Nanobody mutations against the phosphate regulon transcriptional regulatory protein PhoB (SphR) from Euzebya

Target PhoB sequence, possibly a single domain: MRVLVVDDEPDIRFIIGTSLQRWGYETAEATNAEEAYAICRDDPPDIMLLDVSMPGETGIELLDRLRADDLIPGPTALLSAAFPGQLAGVAADHGVVHLPKPFGLEDLEDLVADLASRVTG

Starting nanobody, numbered sequentially rather than by an antibody scheme: QVQLVESGGGSVQAGGSLRLSCAASGSISSFEEMGWFRQAPGKEREGVAALYIRFGVKYYANSVKGRFTVSLDNAKNTVYLQMNSLKPEDTALYYCAADNEFWIYSPLRLDWDYWGQGTQVTVSA

Computed backbone of the complex, before any changes:
């Protein structure tokens, strides 16, 4: 089970990636939307954790572009500082789930386990 | 009961250095986060530096980056704040804080569970 972590902050990618590996997942990383798009096109992960607040192309814009090109790789969660109610509507409209910032390691573990349960195959 | 005791405060001229210590009476390995906060007279308390203990990740307020370093000594159950190139605006009561929970994306939040009583740092021009 391979999880792509898309976030422009190196310390955040390290914390999330290290935690995922400890829980038994393989990991891939992208530092921006262009890198994430290329990975989804060329070496798609099973799960994507996608930060909304990235410089340049946002996570929501990337998700729209991936959907338009039929490149959404699998179950996806948006990581955002927006209020849960407001972003839950946006996530539902995009067919993805939402994890509001800030969040604990237990919340992240539960979310990823839920996404993993939705992976076909 | 967890207790945090700060020491190492004092008076120094601008450009000088001080090292603050925060000794924990309980096991430091039970904390996920430890950090340093400060409050100048008439101002709100603000985050200075934080350490995510499990990951060894350190965060600093923009005003202290490159001048202050947070570190941990597990053997002495103590967290340190090395303060170099001190400025008069660094004058404040400095608090040690700790928390049993780890919150991603919120390293300098103000709602930590445990607080010390503070140690005064005064920097003269």
């Amino acid at each position: 089970m391979r999880v792509l972590v898309v976030d422009d902050e190196p310390d955040i990618r390290f914390i999330i990636g290290t935690s995922l590996q400890r829980w038994g997942y393989e990991t891939a990383e992208a530092t921006n939307a262009e890198e994430a798009y290329a990975i989804c096109r060329d070496d798609p992960p099973d799960i994507m954790l996608l930060d909304v607040s990235m410089p340049g192309e946002t996570g929501i814009e990337l998700l729209d572009r991936l959907r338009a090109d039929d490149l959404i790789p699998g179950p996806t969660a948006l990581l955002s500082a927006a209020f849960p109610g407001q972003l839950a509507g946006v996530a539902a409209d995009h067919g993805v789930v939402h994890l509001p910032k800030p969040f604990g390691l237990e919340d992240l573990e539960d979310l990823v386990a839920d996404l993993a349960s939705r992976v076909t195959g | 009961q967890v207790q945090l005791v700060e020491s190492g405060g004092g008076s120094v001229q601008a450009g000088g250095s001080l090292r603050l210590s925060c000794a924990a009476s309980g096991s430091i390995s039970s904390f996920e986060e430890m950090g340093w906060f400060r409050q100048a007279p008439g101002k709100e308390r603000e985050g200075v530096a934080a350490l995510y203990i499990r990951f060894g990740v350190k965060y600093y307020a923009n005003s202290v980056k490159g001048r202050f370093t947070v570190s941990l000594d597990n053997a002495k159950n103590t967290v340190y704040l090395q303060m170099n190139s001190l400025k008069p605006e660094d004058t404040a009561l400095y608090y040690c804080a700790a928390d049993n929970e780890f919150w991603i994306y919120s390293p300098l939040r103000l709602d930590w569970d445990y607080w010390g009583q503070g140690t005064q740092v005064t920097v003269s021009a």

All structures and effects on binding described here were computed, and none was measured in an experiment.

Trial 1 made Y105W in the binder's CDR3, where the tyrosine hydrogen-bonded to target D7 and lay against I12, K101 and F103. The mutation was predicted to be very harmful, and the starting design remained the incumbent. No reliable binding pose emerged. Tryptophan is bulkier and lacks the hydroxyl, so it may have suited neither the space nor the aspartate.

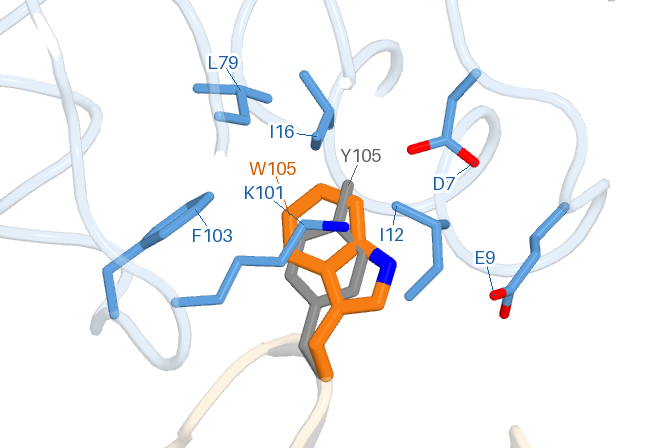
Y105W with the old side chain in gray, the new one in orange, and target residues including D7, I12, K101 and F103 in blue. Dashes in these pictures mark polar contacts in a single prediction; some don't hold up in repeat predictions, and the text doesn't count them.

Trial 2 tried F102L in CDR3, replacing a ring that touched target I15 and L105. It outperformed the starting design in silico and became the incumbent. The leucine kept contact with target L105 but gave up I15. Losing a contact does not explain a gain, though a smaller hydrophobic side chain may have let the loop settle more comfortably.

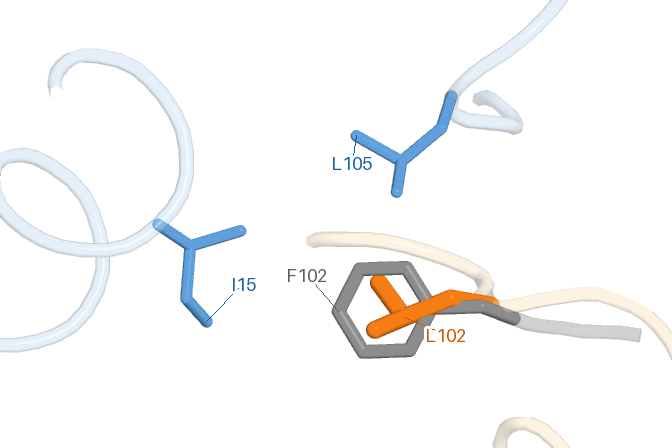
F102L beside target I15 and L105.

Trial 3 combined V57T in CDR2 with Y105D and S106A in CDR3. Binder V57 had touched target D11, F14 and I15, Y105 had occupied its site by D7, and S106 had rested on target P102. The set was expected to reduce affinity sharply and was dropped. The threonine kept only D11, while the alanine still met P102. The aspartate formed a salt bridge with target K101 but lost D7, I12 and F103. The new charge pair probably could not repay the lost hydrophobic contact, although no mutation could be blamed individually.

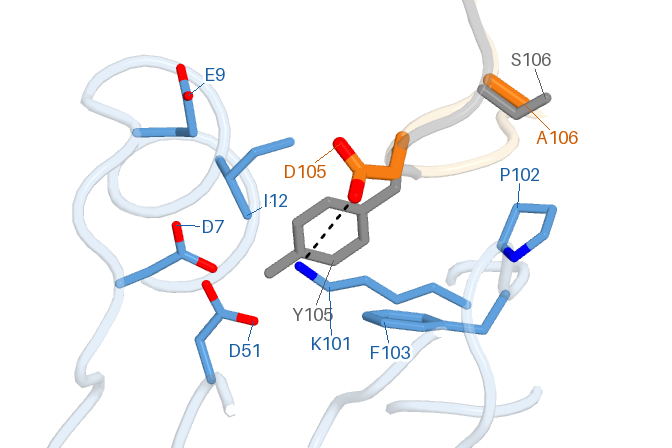
Y105D and S106A near target D7, I12, K101, P102 and F103.

Trial 4 brought together R54L and F55L in CDR2 with Y105Q. Binder R54 had sat near the like-charged target R22, F55 had covered target F14, I15, T18 and L105, and Y105 had held its hydrogen bond to target D7. This variant underperformed badly in silico and was set aside. It could not be placed on the target with any certainty. Removing aromatic rings from both loops plausibly outweighed any relief of charge repulsion.

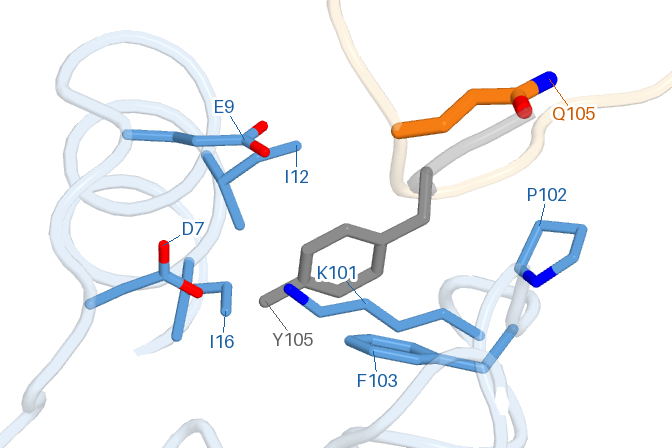
Y105Q among target D7, I12, K101 and F103.

Trial 5 introduced S106Y, at a serine whose only partner was target P102. The mutation was predicted to be helpful and was carried forward. The tyrosine reached target K101 as well as P102, and binder I104 gained contacts with target I12 and I16. A broad ring can lie against proline and the aliphatic part of lysine, and it may also have seated the neighboring loop residues more deeply.

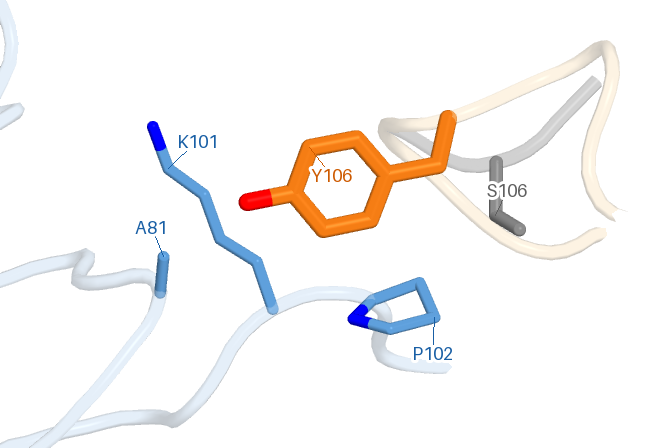
S106Y next to target A81, K101 and P102.

Trial 6 tested I104L in CDR3. The isoleucine nestled among target I12, I15, I16, F103 and L105, with a backbone-to-backbone hydrogen bond to F103. The swap was predicted to be harmless but no improvement, so the incumbent stood. Leucine preserved the hydrogen bond and every contact except target L105. This hydrophobic patch seemed to accept either branched isomer.

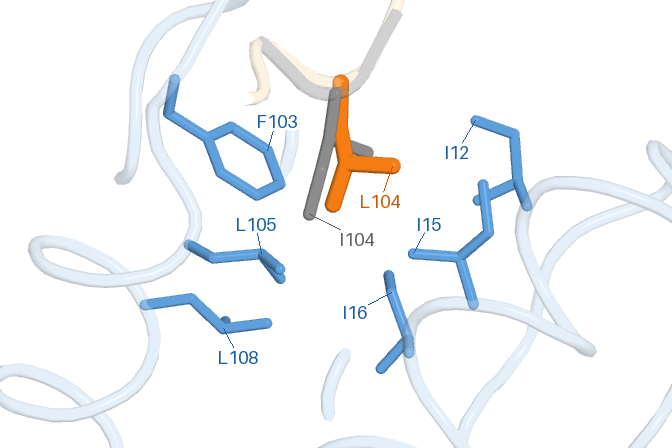
I104L surrounded by target I12, I15, I16, F103 and L105.

Trial 7 made R54Y, W103D and I104M. Binder R54 had faced target R22, W103 in CDR3 had spread over target P102, F103 and G104, and I104 had filled the hydrophobic patch. Together they were expected to reduce affinity, and none was kept. The tyrosine leaned on R22, but the aspartate only grazed P102, and the methionine lost target F103, including the backbone bond, and L105. Binder L102 also left target L105, and Y105 let go of target D7. CDR3 appeared to have loosened as a whole, which could have hidden any benefit at position 54.

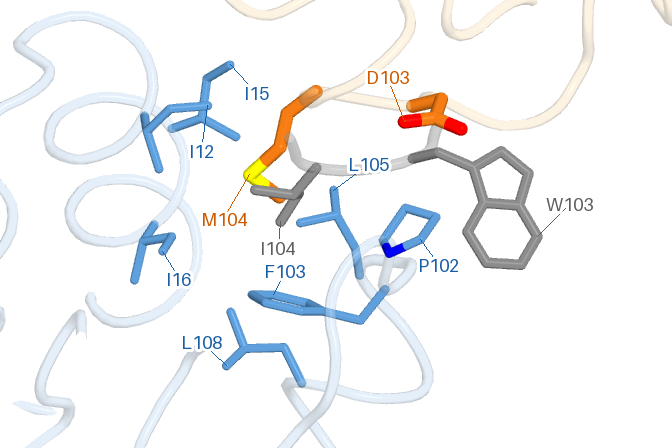
I104M and W103D with target I12, I15, I16, P102 and F103.

Trial 8 enlarged a CDR2 residue with V57F, where the valine touched target D11, F14 and I15. Expected affinity was essentially unchanged, and the incumbent stayed. The phenylalanine met the same partners, and nearby binder Y59 gained a hydrogen bond to target D11. There seemed to be room for a ring, but the extra bond brought no evident advantage.

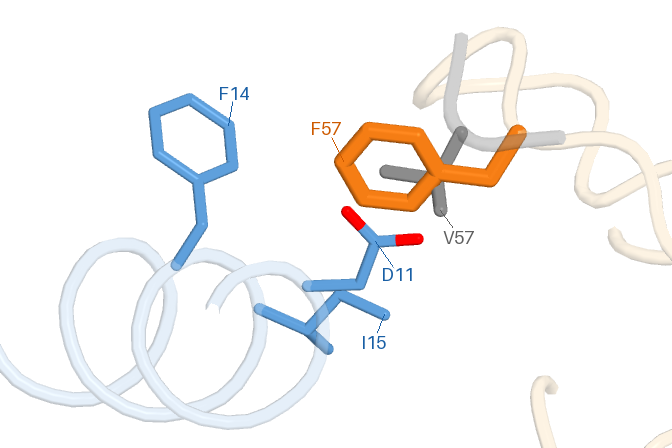
V57F against target D11, F14 and I15.

Trial 9 made Y106I, replacing the ring that lay along target K101 and P102. It underperformed the incumbent in silico and was discarded. The isoleucine touched only P102. Binder I104 lost target I16, Y105 no longer pressed against target D7, and binder E101 came close to the like-charged target E106. A side chain that branches next to the backbone may have shifted the loop unfavorably.

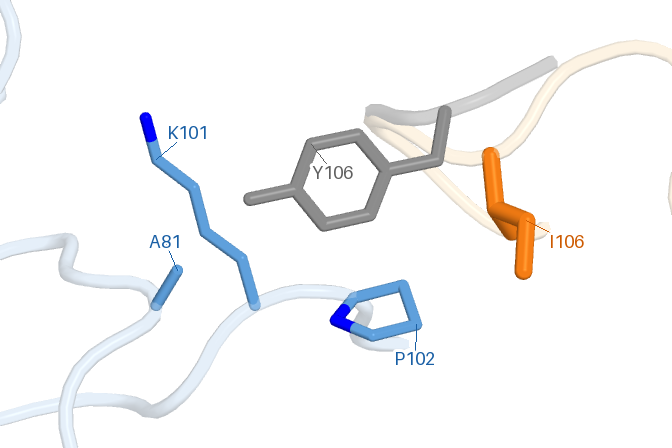
Y106I near target A81, K101 and P102.

Trial 10 combined V57F, I104L and Y106D. Binder V57 had touched target D11, F14 and I15, I104 had sat in the hydrophobic patch, and Y106 had contacted target K101 and P102. The combination was expected to enhance affinity, and it became the incumbent. F57 and L104 behaved as they had separately, including the bond from binder Y59 to target D11, while D106 touched only P102. Binder E101 now hydrogen-bonded to the backbone of target L105 and E106, suggesting a better-seated CDR3. V57F and I104L had each been neutral, but Y106D was not tested alone, so the gain could be credited only to the set.

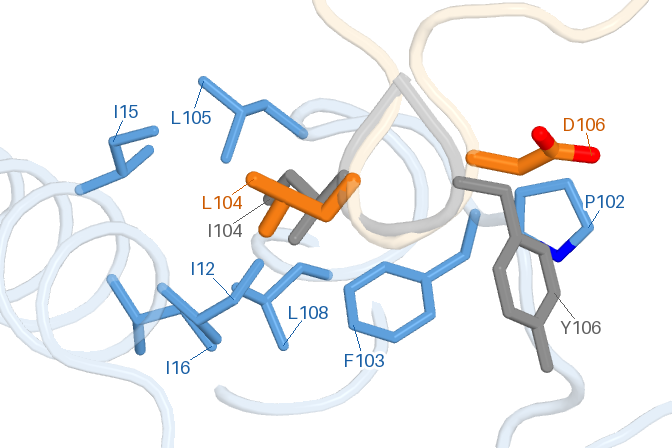
I104L and Y106D with target I12, I15, I16, P102 and F103.

Trial 11 tried L104M, at the leucine that contacted target I12, I15, I16 and F103 and bonded to the F103 backbone. The mutation was predicted to be harmful and was not adopted. Methionine retained all of this and added target L105, so the contacts did not account for the result. Its flexible, unbranched chain may have been costlier to hold in place than leucine or isoleucine.

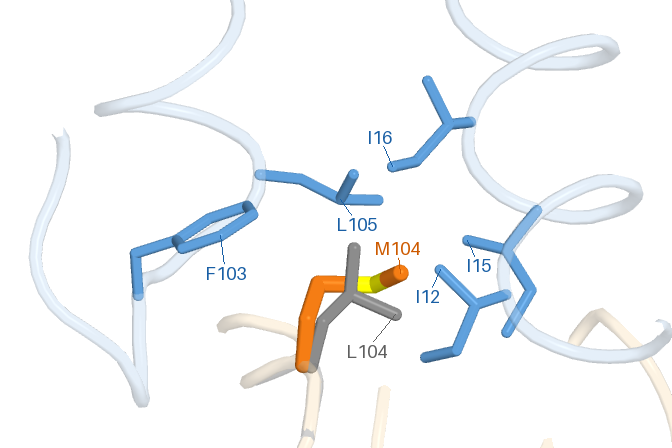
L104M among target I12, I15, I16, F103 and L105.

Trial 12 made Y52R and F55Y in CDR2, along with L102I. Binder Y52 had touched target I15, and F55 had covered target F14, I15 and T18. L102 lay against target L105, by now with a backbone hydrogen bond to it as well. The variant underperformed in silico, leaving the incumbent in place. The arginine kept I15 and formed a salt bridge with target D11, the tyrosine lost T18, and the isoleucine kept the leucine's interactions. As in trial 3, a new salt bridge did not ensure a gain, and the cause of the decline was unclear.

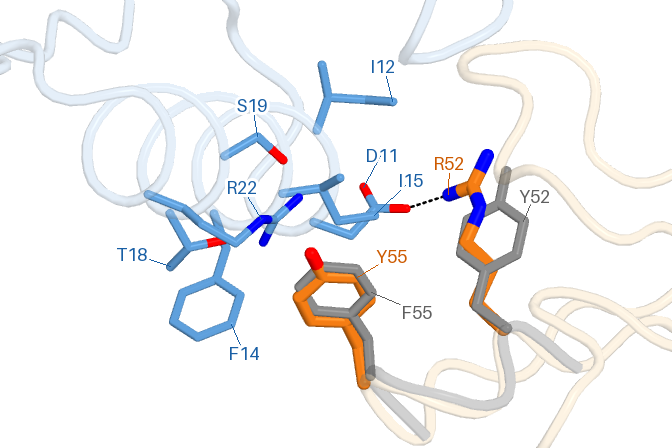
F55Y and Y52R beside target D11, F14, I15, T18 and R22.

Trial 13 tested F55Y by itself, at the ring resting on target F14, I15 and T18. It performed on a par with the incumbent in silico and was not retained. The tyrosine stayed on F14 and I15 and hydrogen-bonded to target T18 and R22. Such bonds may merely have replaced ones to water. The result suggested that the decline in trial 12 involved Y52R, L102I or an interaction among the mutations.

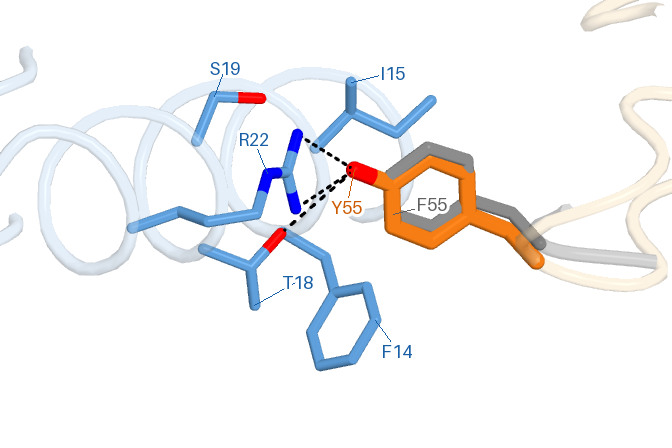
F55Y with target F14, I15, T18 and R22.

Trial 14 made Y59V, at the CDR2 tyrosine that hydrogen-bonded to target D11. A large reduction in affinity was expected, and the tyrosine was kept. Valine made no lasting contact with the target, being short and unable to offer a side-chain hydrogen bond. Because gaining that bond had made little difference in trial 8, the ring may also have supported neighboring binder residues.

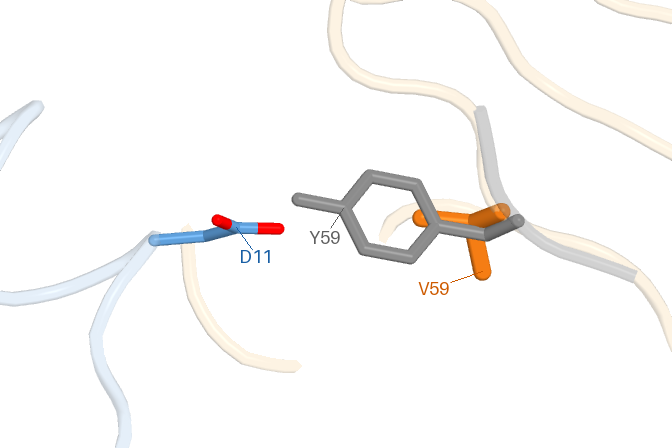
Y59V opposite target D11.

Trial 15 restored the starting residue with L102F, replacing the leucine that touched target L105 and bonded to its backbone. The reversal was predicted to be strongly harmful and was rejected. Phenylalanine contacted target I15 and L105 but lacked the backbone bond. Binder E101 also lost its hydrogen bonds to target L105 and E106 and its contact with E106. In line with trial 2, the ring probably held this stretch of CDR3 away from the target backbone.

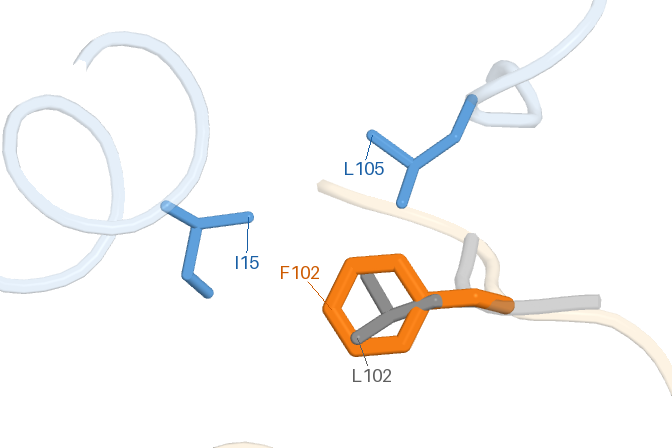
L102F next to target I15 and L105.

Trial 16 combined F55E, Y59S and L104F. Binder F55 had covered target F14, I15 and T18, Y59 had bonded to target D11, and L104 had filled the hydrophobic patch. The variant underperformed by a wide margin in silico and was dropped. No dependable model of the complex was obtained. A charge on a largely nonpolar surface, the loss of Y59 and crowding at position 104 were all plausible causes that could not be separated.

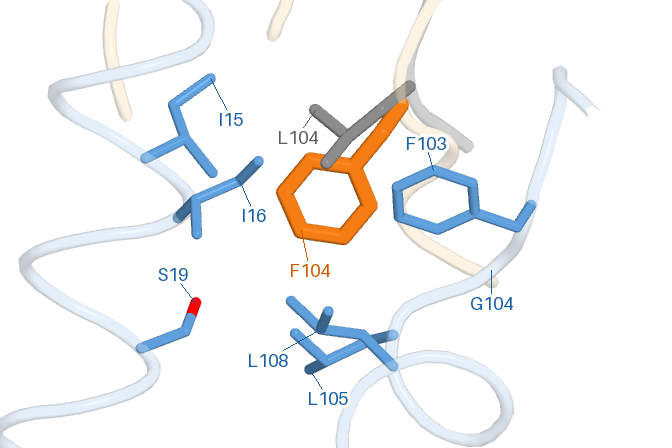
L104F among target I15, I16, F103 and L105.

Trial 17 made D106Q, at the aspartate touching target P102. It was predicted to be harmless, with no gain, so the incumbent was unchanged. Glutamine touched the same proline, which suggested that a negative charge was not needed here.

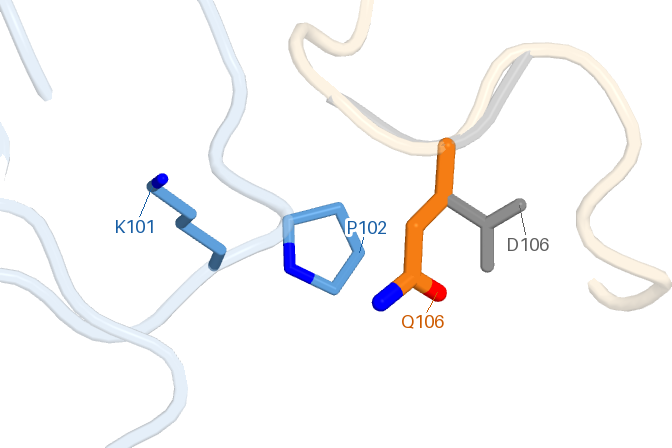
D106Q near target K101 and P102.

The best design overall came from trial 10, carrying V57F, F102L, I104L and S106D relative to the start. It greatly outperformed the starting nanobody in silico, and its interface was predicted with confidence.

Final nanobody sequence: QVQLVESGGGSVQAGGSLRLSCAASGSISSFEEMGWFRQAPGKEREGVAALYIRFGFKYYANSVKGRFTVSLDNAKNTVYLQMNSLKPEDTALYYCAADNELWLYDPLRLDWDYWGQGTQVTVSA

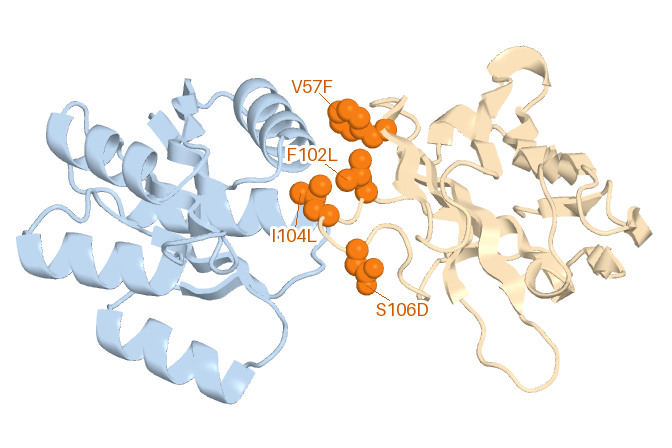
The whole final complex, with the target in pale blue, the binder in pale orange and the side chains that differ from the start as orange spheres.

The predictions favored a binder whose CDR3 covered the hydrophobic patch at target I12, I15, I16 and F103 and hydrogen-bonded to the backbone of target F103, L105 and E106. Binder position 104 suited leucine or isoleucine over methionine, and position 102 suited leucine over phenylalanine, apparently letting E101 reach the target backbone. Tyrosine at binder 105 supplied both a ring and a hydrogen bond to target D7, and every variant replacing it fared far worse. Binder W103 covered target P102 to G104, though its contribution was not isolated. At binder 106, tyrosine was preferred to serine or isoleucine earlier on, while aspartate and glutamine served equally in the final background.

In CDR2, the predictions favored keeping Y59 facing target D11. Binder position 55 accepted phenylalanine or tyrosine over target F14 and I15, and position 57 accepted valine or phenylalanine. Binder Y52 on target I15 and R54 near target R22 were changed only in combinations, so their preferences remained open. Overall, the modelling argued against enlarging positions 102 and 105, shortening Y59, or trading close-fitting hydrophobic and aromatic side chains for charged ones, even where a salt bridge could form.